Recognition of Peptidase S24 by a Minibinder

A phenylalanine, displayed on a strand among other hydrophobic side chains, distinguished this site on peptidase S24 from a Verrucomicrobiota bacterium. The structures and binding outcomes described here were all computed, and none was measured in an assay.

Target sequence: MKNADIHTGGSGGGFPSPAEHFPKGSLSLDDYLVKRPAATFFMRMEGEALVLQGICPGDILVVDRSLAPAPGDLAVVVVENEYLVRVWRKGKDGGVRLEAANPAFEPIDVPPRHPVDLFGKVTAVVRKL

Starting minibinder: MSKELKKLVKELKKKLKELKKKGKPGSIPASVQKIVDKIFAKAKDPEDLLTINKKVLPYFIVQ

Predicted complex (target, then binder):
């Protein structure tokens, strides 16, 4: 073990570099983005329902089917035989309100007597330039 | 990947392509939803699900 502490009269001396904590020097984006591979599905964003969240047509959504959304999360739901992605909000009387991040899209109010047909929670957005 | 899983993935891709040709690329009738559920129930190997995602991603649309 080097005695770098003896020379700590300035900043940085005696601290290992960040590279020494990552000996392989690699980052696996699959490991970063996909925490539960057996529950994760990738979907392509179409349309502009989430543009105010910075999510644009052509983006890839990482969707975890094992997770339930909390208020403020992005969720994929099935409505009228289509996958929709919306912001999950508390609705009236214990229901759910599904909001677009775009004022051109009307919210969808789901009463508590009709369970939301949830596909999964969006956990990441990937954009390839 | 198992023969059964390969068959489900092929069927899913075929149905998604058909919906795209019909001008309904985001449509997910009950038959498509059922196939997706079966795939998740059978795809236990992380590499299999990643491969499946790559094969269907061009056609698996959300709005």
């Amino acid at each position: 073990m080097k005695n770098a502490d003896i020379h700590t009269g300035g900043s940085g001396g005696g601290f290992p570099s960040p590279a020494e904590h990552f000996p392989k020097g690699s980052l696996s984006l699959d490991d970063y983005l996909v925490k539960r591979p057996a529950a994760t599905f990738f979907m392509r964003m179409e349309g502009e329902a989430l543009v105010l969240q910075g999510i644009c047509p052509g983006d890839i959504l990482v969707v975890d089917r094992s997770l339930a959304p909390a208020p403020g999360d992005l969720a994929v739901v099935v409505v009228e035989n289509e996958y929709l992605v919306r912001v999950w909000r508390k609705g009236k009387d214990g229901g759910v309100r599904l909001e677009a991040a775009n004022p051109a899209f009307e919210p969808i109010d789901v009463p508590p007597r009709h369970p939301v047909d949830l596909f999964g929670k969006v956990t990441a957005v990937v954009r390839k330039l | 990947m198992s023969k059964e899983l390969k068959k489900l993935v092929k069927e899913l891709k075929k149905k998604l392509k058909e919906l795209k040709k019909k001008g309904k690329p985001g449509s997910i009738p009950a038959s498509v939803q059922k196939i997706v559920d079966k795939i998740f129930a059978k795809a236990k190997d992380p590499e299999d699900l990643l491969t499946i995602n790559k094969k269907v991603l061009p056609y698996f649309i959300v709005q």

That phenylalanine, target F41, met the second and third helices of the 63-residue binder. The binder's terminal strand ran between target segments R44–E46 and Y83–V85, and a binder loop lay beside target N81. Each trial altered the incumbent, the best design up to that point.

Trial 1. In the computational screen, F40→W with V62→E was predicted to weaken binding greatly. Binder F40 had rested against target residues including F41 and R65, while V62 had sat among target M43, M45, L61, V76, Y83, L84 and V85. The variant could not be placed reliably. Burying a carboxylate was a plausible cause, although the two mutations were not separated.

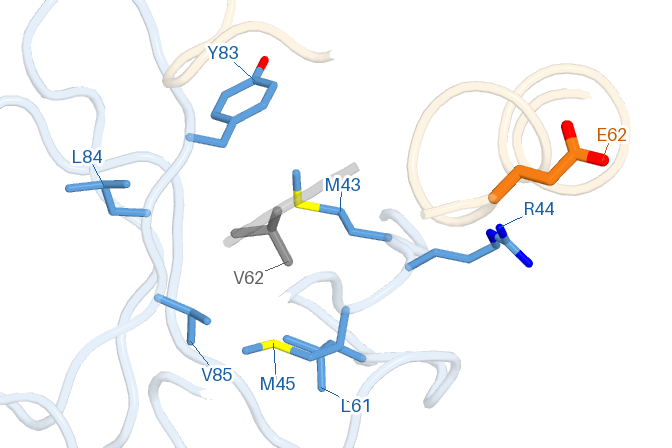
V62→E, laid onto the earlier pose near target M43, Y83 and V85, with the old side chain gray, the new one orange and the target blue. Here and below, any dashes link polar atoms that lie close in one sampled model; a bond that most other predictions lack is treated as absent in the text.

Trial 2. Versus the incumbent, A43→D was modelled to bind about equally well. Neither side chain at this binder loop position held a steady contact with the target. Elsewhere, binder K24 gained a salt bridge to target E82 while binder I28 lost some packing. The mutation was not kept.

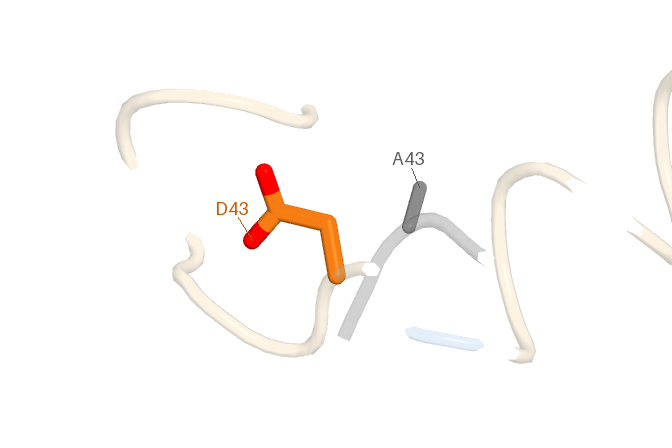
A43→D, with no target residue near enough to be drawn.

Trial 3. Predicted binding of the L57→F variant was impaired. On the binder's third helix, leucine had lain against target F42, M43 and I60. Phenylalanine retained these partners and added target R44, so the contacts did not explain the decline.

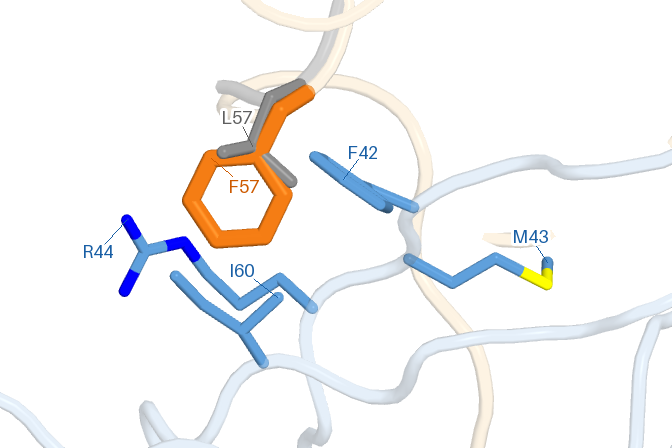
L57→F beside target F42, M43, R44 and I60.

Trial 4. The model indicated that L57→H weakened the interface. Histidine still touched target F42 and I60 but lost M43. A polar ring was probably a poor substitute for leucine on this hydrophobic patch.

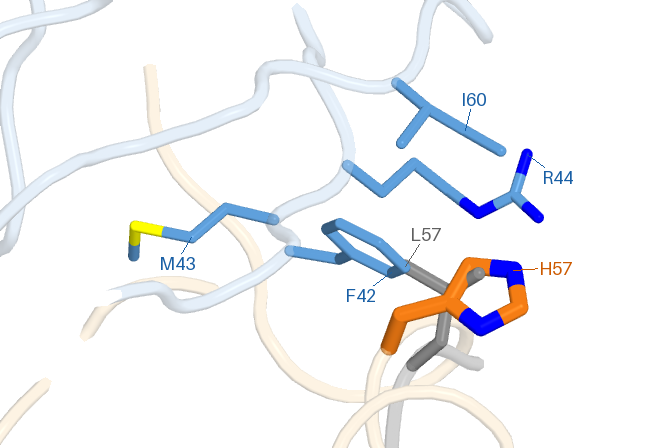
L57→H with target F42, M43, R44 and I60.

Trial 5. The mutation L57→Q was expected to make the binder hold its target less well. Glutamine likewise lost target M43, and its amide found no hydrogen-bond partner on the target. Binder K20 also came close to the like-charged target R44.

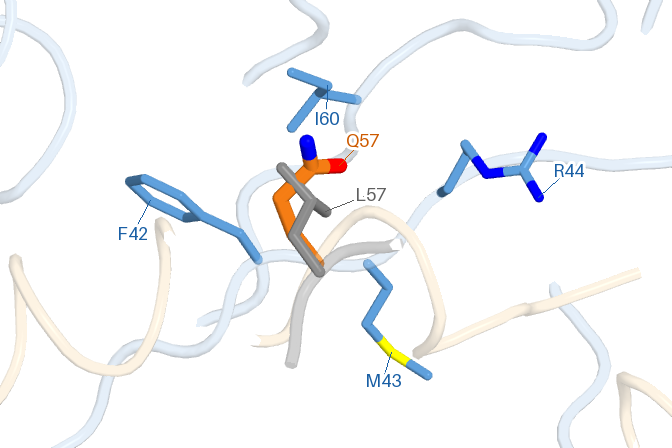
L57→Q near target F42, M43, R44 and I60.

Trial 6. In the screen, P58→Q was predicted to weaken binding. Proline, in the loop before the binder's strand, had only grazed target R44, and glutamine made no lasting contact. The binder shifted, losing the contacts of its I28 with target V78 and E82 and the hydrogen bond from its N53 to the backbone of target T40. Proline's rigidity may have kept these regions aligned.

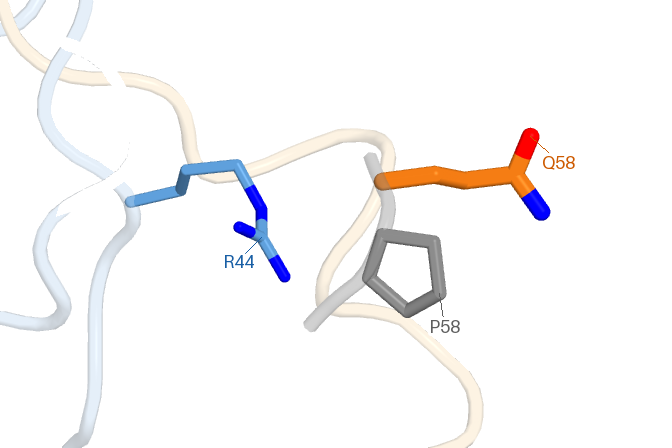
P58→Q beside target R44.

Trial 7. Relative to the incumbent, I28→V was modelled to bind better. Valine preserved this binder loop's contacts with target V78, N81, E82 and Y83, including the backbone hydrogen bond to N81. Binder V36 newly reached target F41, and binder L49 reached target T40, suggesting that the smaller side chain let the helices settle. This variant became the incumbent.

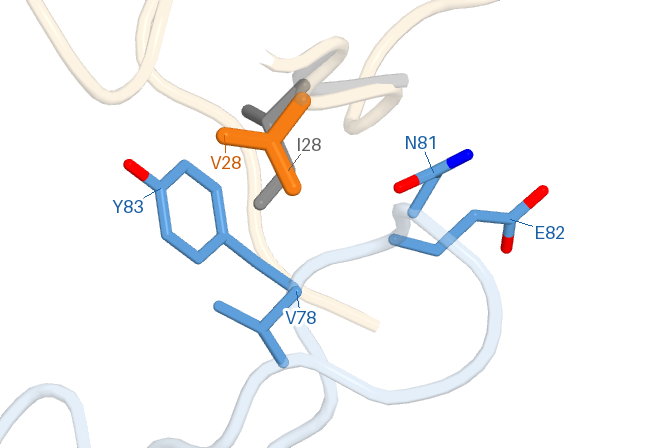
I28→V among target V78, N81, E82 and Y83.

Trial 8. Computed binding of the V62→W variant was severely impaired. Valine had occupied the hydrophobic pocket around target M43, V76 and V85, with its backbone hydrogen-bonded to target R44 and E46. With tryptophan, no dependable arrangement emerged. The indole was presumably too large, so hydrophobicity alone did not suffice.

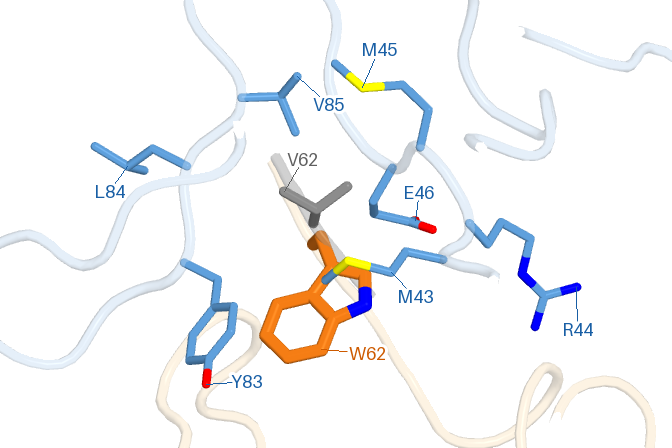
V62→W among target residues including M43, M45, Y83 and V85.

Trial 9. According to the model, S27→A with V62→E greatly weakened the interface. Binder S27 had merely brushed target N81 and E82, whereas V62 had been enclosed. The position of the binder became uncertain. Glutamate, shared with trial 1, was the likelier cause, although it was never tried alone.

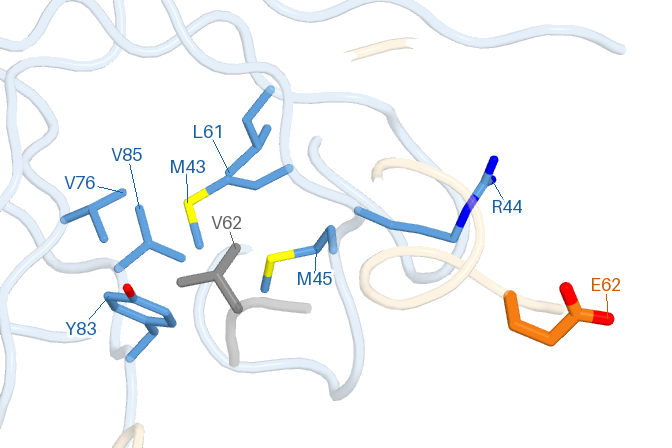
V62→E, laid onto the earlier pose among target M43, L61, V76 and V85.

Trial 10. The mutation P58→V was expected to make the design bind far worse. The model gave no trustworthy complex, a loss that proline's faint contact with target R44 could not explain. Together with trial 6, this suggested that proline served to shape the turn from helix to strand.

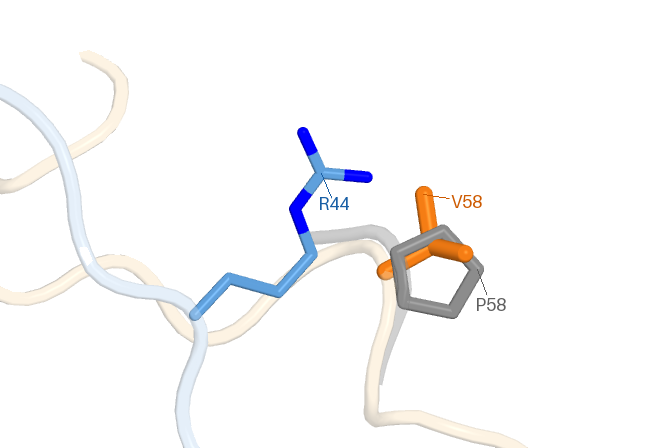
P58→V near target R44.

Trial 11. Computation predicted that L57→I would weaken binding. Isoleucine kept target F42 and I60 but lost M43. Since this isomer fared worse, as had the aromatic and polar replacements, the patch appeared to select for leucine's shape as well as its hydrophobicity.

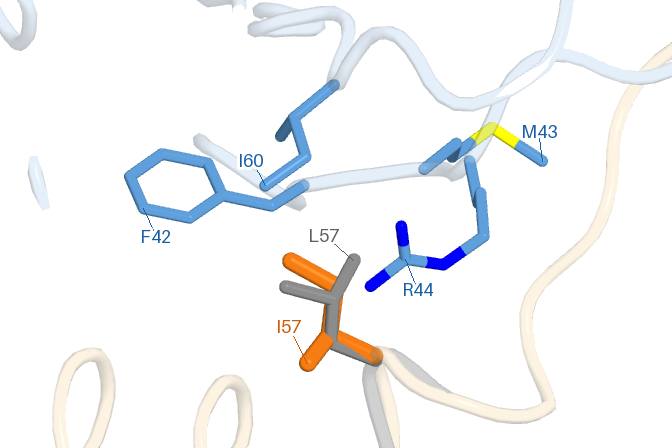
L57→I against target F42, M43, R44 and I60.

Trial 12. Against the incumbent, I61→L was modelled to bind much worse. On the binder's strand, isoleucine had touched target R44 and E46. Leucine kept only R44, and binder V28 lost target V78. Leucine's lower preference for strands may have contributed, since these contact changes seemed small for so large an effect.

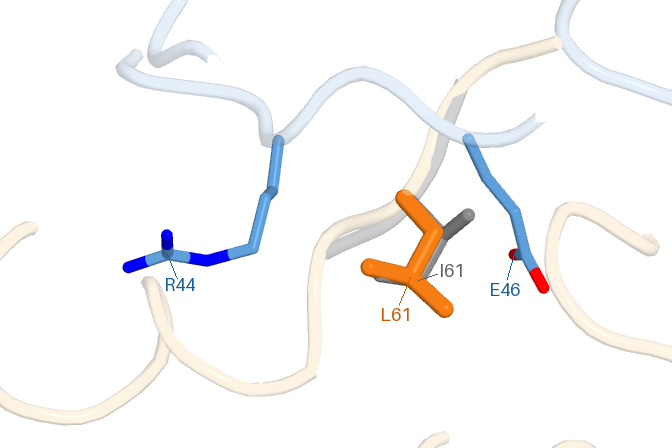
I61→L beside target R44 and E46.

Trial 13. Predicted binding of the variant carrying L50→K and I61→Y was improved. Binder L50 had scarcely reached target F42, whereas lysine formed a salt bridge with target D30. Tyrosine, which suits strands, retained isoleucine's contacts with target R44 and E46. The new charge pair offered an explanation, but neither mutation was isolated. Both were carried forward.

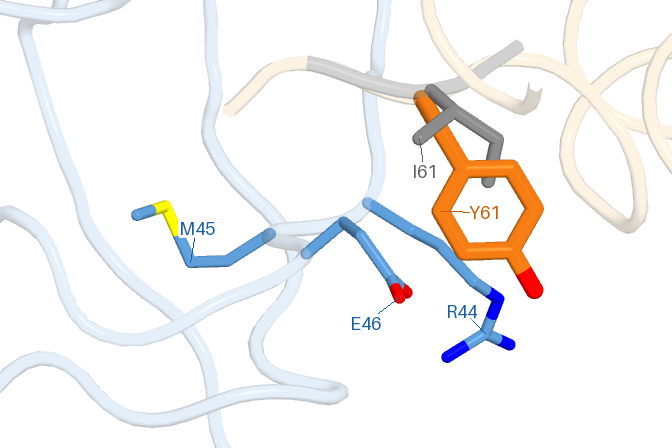
I61→Y with target R44, M45 and E46.

Trial 14. The model indicated that L49→Q with N53→Y greatly weakened the interface. Binder L49 had covered target A38 through F41; glutamine traded that packing for contact with target P37 and hydrogen bonds to the backbone of P37 and A38. Binder N53 had hydrogen-bonded to the backbone of target T40 and F42, and tyrosine kept only the bond to T40. Either loss could have been responsible.

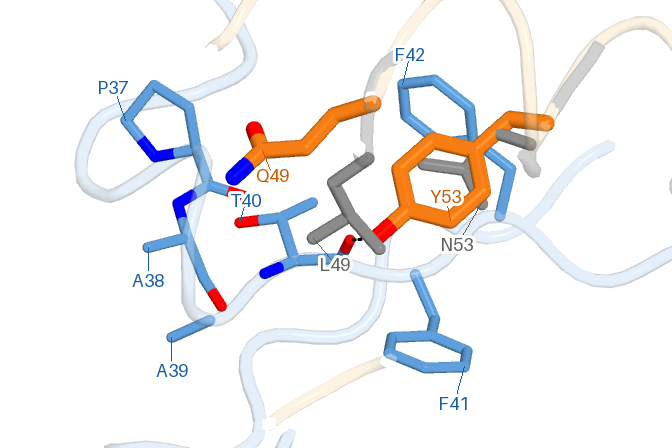
L49→Q and N53→Y along target P37 through F42.

Trial 15. Together, F60→V and V62→H were expected to make the design bind far worse. Binder F60 had spanned target F41, M43, Y83 and F119, next to the pocket holding binder V62. No reliable placement was found. Shrinking one hydrophobic anchor while making the other larger and polar probably undermined the strand, though their shares remained unknown.

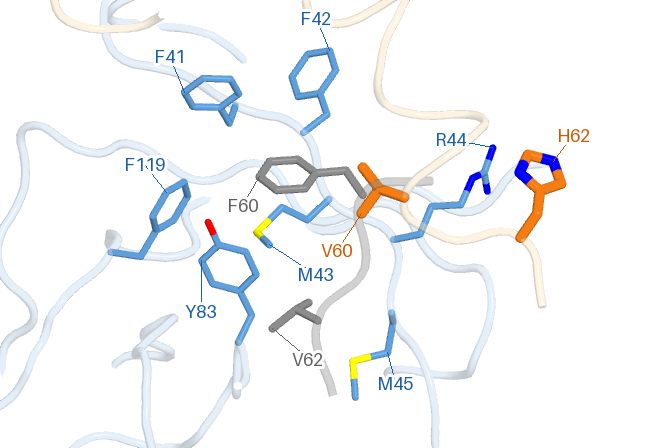
F60→V and V62→H, laid onto the earlier pose near target F41, M43, Y83 and F119.

Trial 16. In the screen, V28→Y was predicted to weaken binding. Tyrosine kept the backbone hydrogen bond to target N81 and the contact with Y83, but gave up valine's packing against target V78, N81 and E82. A new hydrogen bond from binder S27 to target E82 did not compensate. As in trial 7, the smaller residue seemed to fit better.

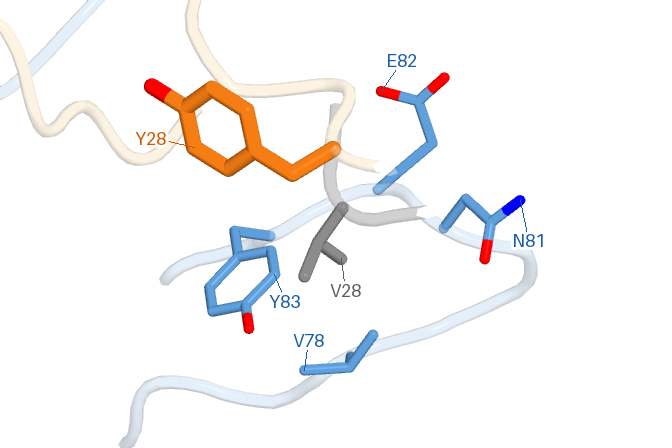
V28→Y beside target V78, N81, E82 and Y83.

Trial 17. Compared with the incumbent, L49→M was modelled to bind better. Methionine kept target A38 and F41, released A39 and T40, and reached P37, while binder V36 regained its contact with target F41. A flexible, nonpolar chain may have followed this surface more closely. The mutation joined the incumbent.

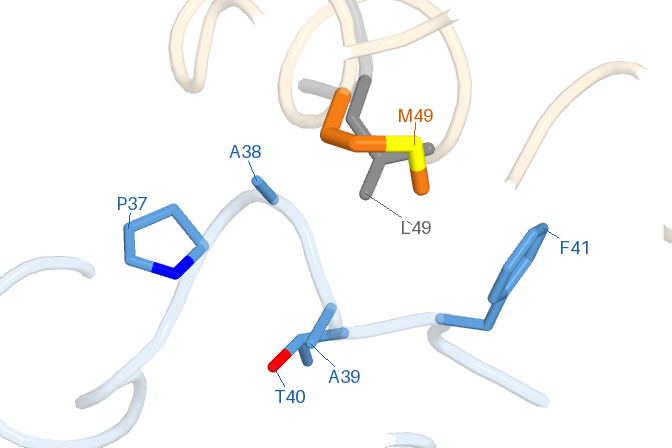
L49→M against target P37 through F41.

Trial 18. Computed binding of the Q63→N variant was essentially unchanged. Like glutamine, asparagine at the binder's terminus touched target E46 and hydrogen-bonded to target E82, and its backbone still bonded to target Y83, V85 and R86. Reliance on the backbone probably explained the tolerance. The incumbent kept Q63.

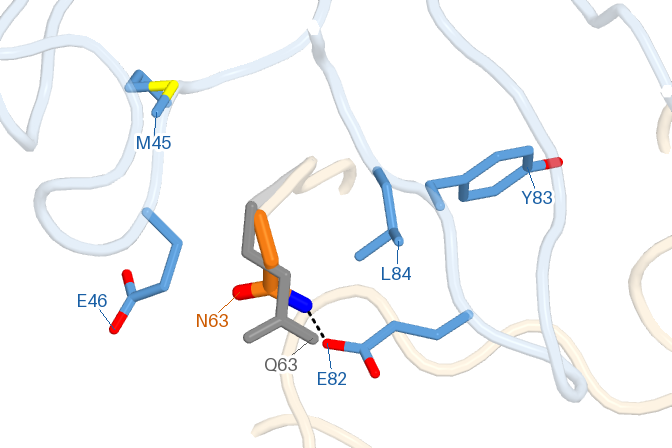
Q63→N near target E46, E82, Y83 and L84.

Trial 19. According to the model, D37→H weakened the interface. Aspartate on the binder's second helix had formed a salt bridge with target R65, whereas histidine made no persistent contact. New packing of binder F40 on target F119 and binder I52 on target F41 apparently did not repay the lost charge pair.

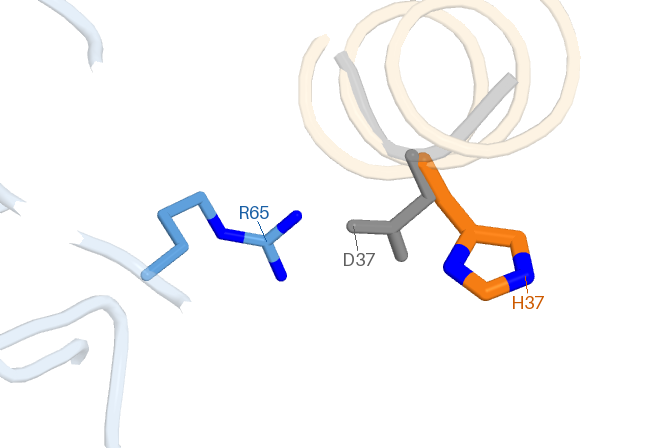
D37→H beside target R65.

The best design was the incumbent from trial 17, carrying I28→V, L49→M, L50→K and I61→Y. Its modelled interface was confident, and it was predicted to bind far better than the starting design.

Final minibinder: MSKELKKLVKELKKKLKELKKKGKPGSVPASVQKIVDKIFAKAKDPEDMKTINKKVLPYFYVQ

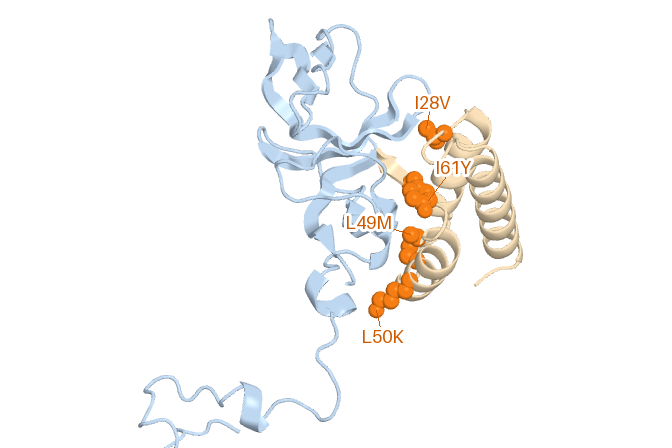
The final complex, with the target pale blue, the binder pale orange and side chains that differ from the start as orange spheres.

The predictions favored a binder strand hydrogen-bonded to target R44, E46, Y83 and V85, with an aromatic F60 across target F41 and F119 and a compact, nonpolar V62 in the adjoining pocket. Binder position 61 accommodated isoleucine or tyrosine, and position 63 either amide. Leading into the strand, they favored leucine at 57, against target F42, M43 and I60, followed by proline at 58.

Around this core, the preferred binder had a small V28 near target V78, a flexible hydrophobic M49 by target P37 and F41, and N53 bonded to the target backbone. It paired D37 with target R65 and K50 with target D30, although lysine was tried only together with Y61. The predictions argued against bulk at binder positions 28 and 62, leucine at 61, and replacement of D37, L57 or P58. On the less direct evidence of paired mutations, they also disfavored polar side chains at 49 and 62.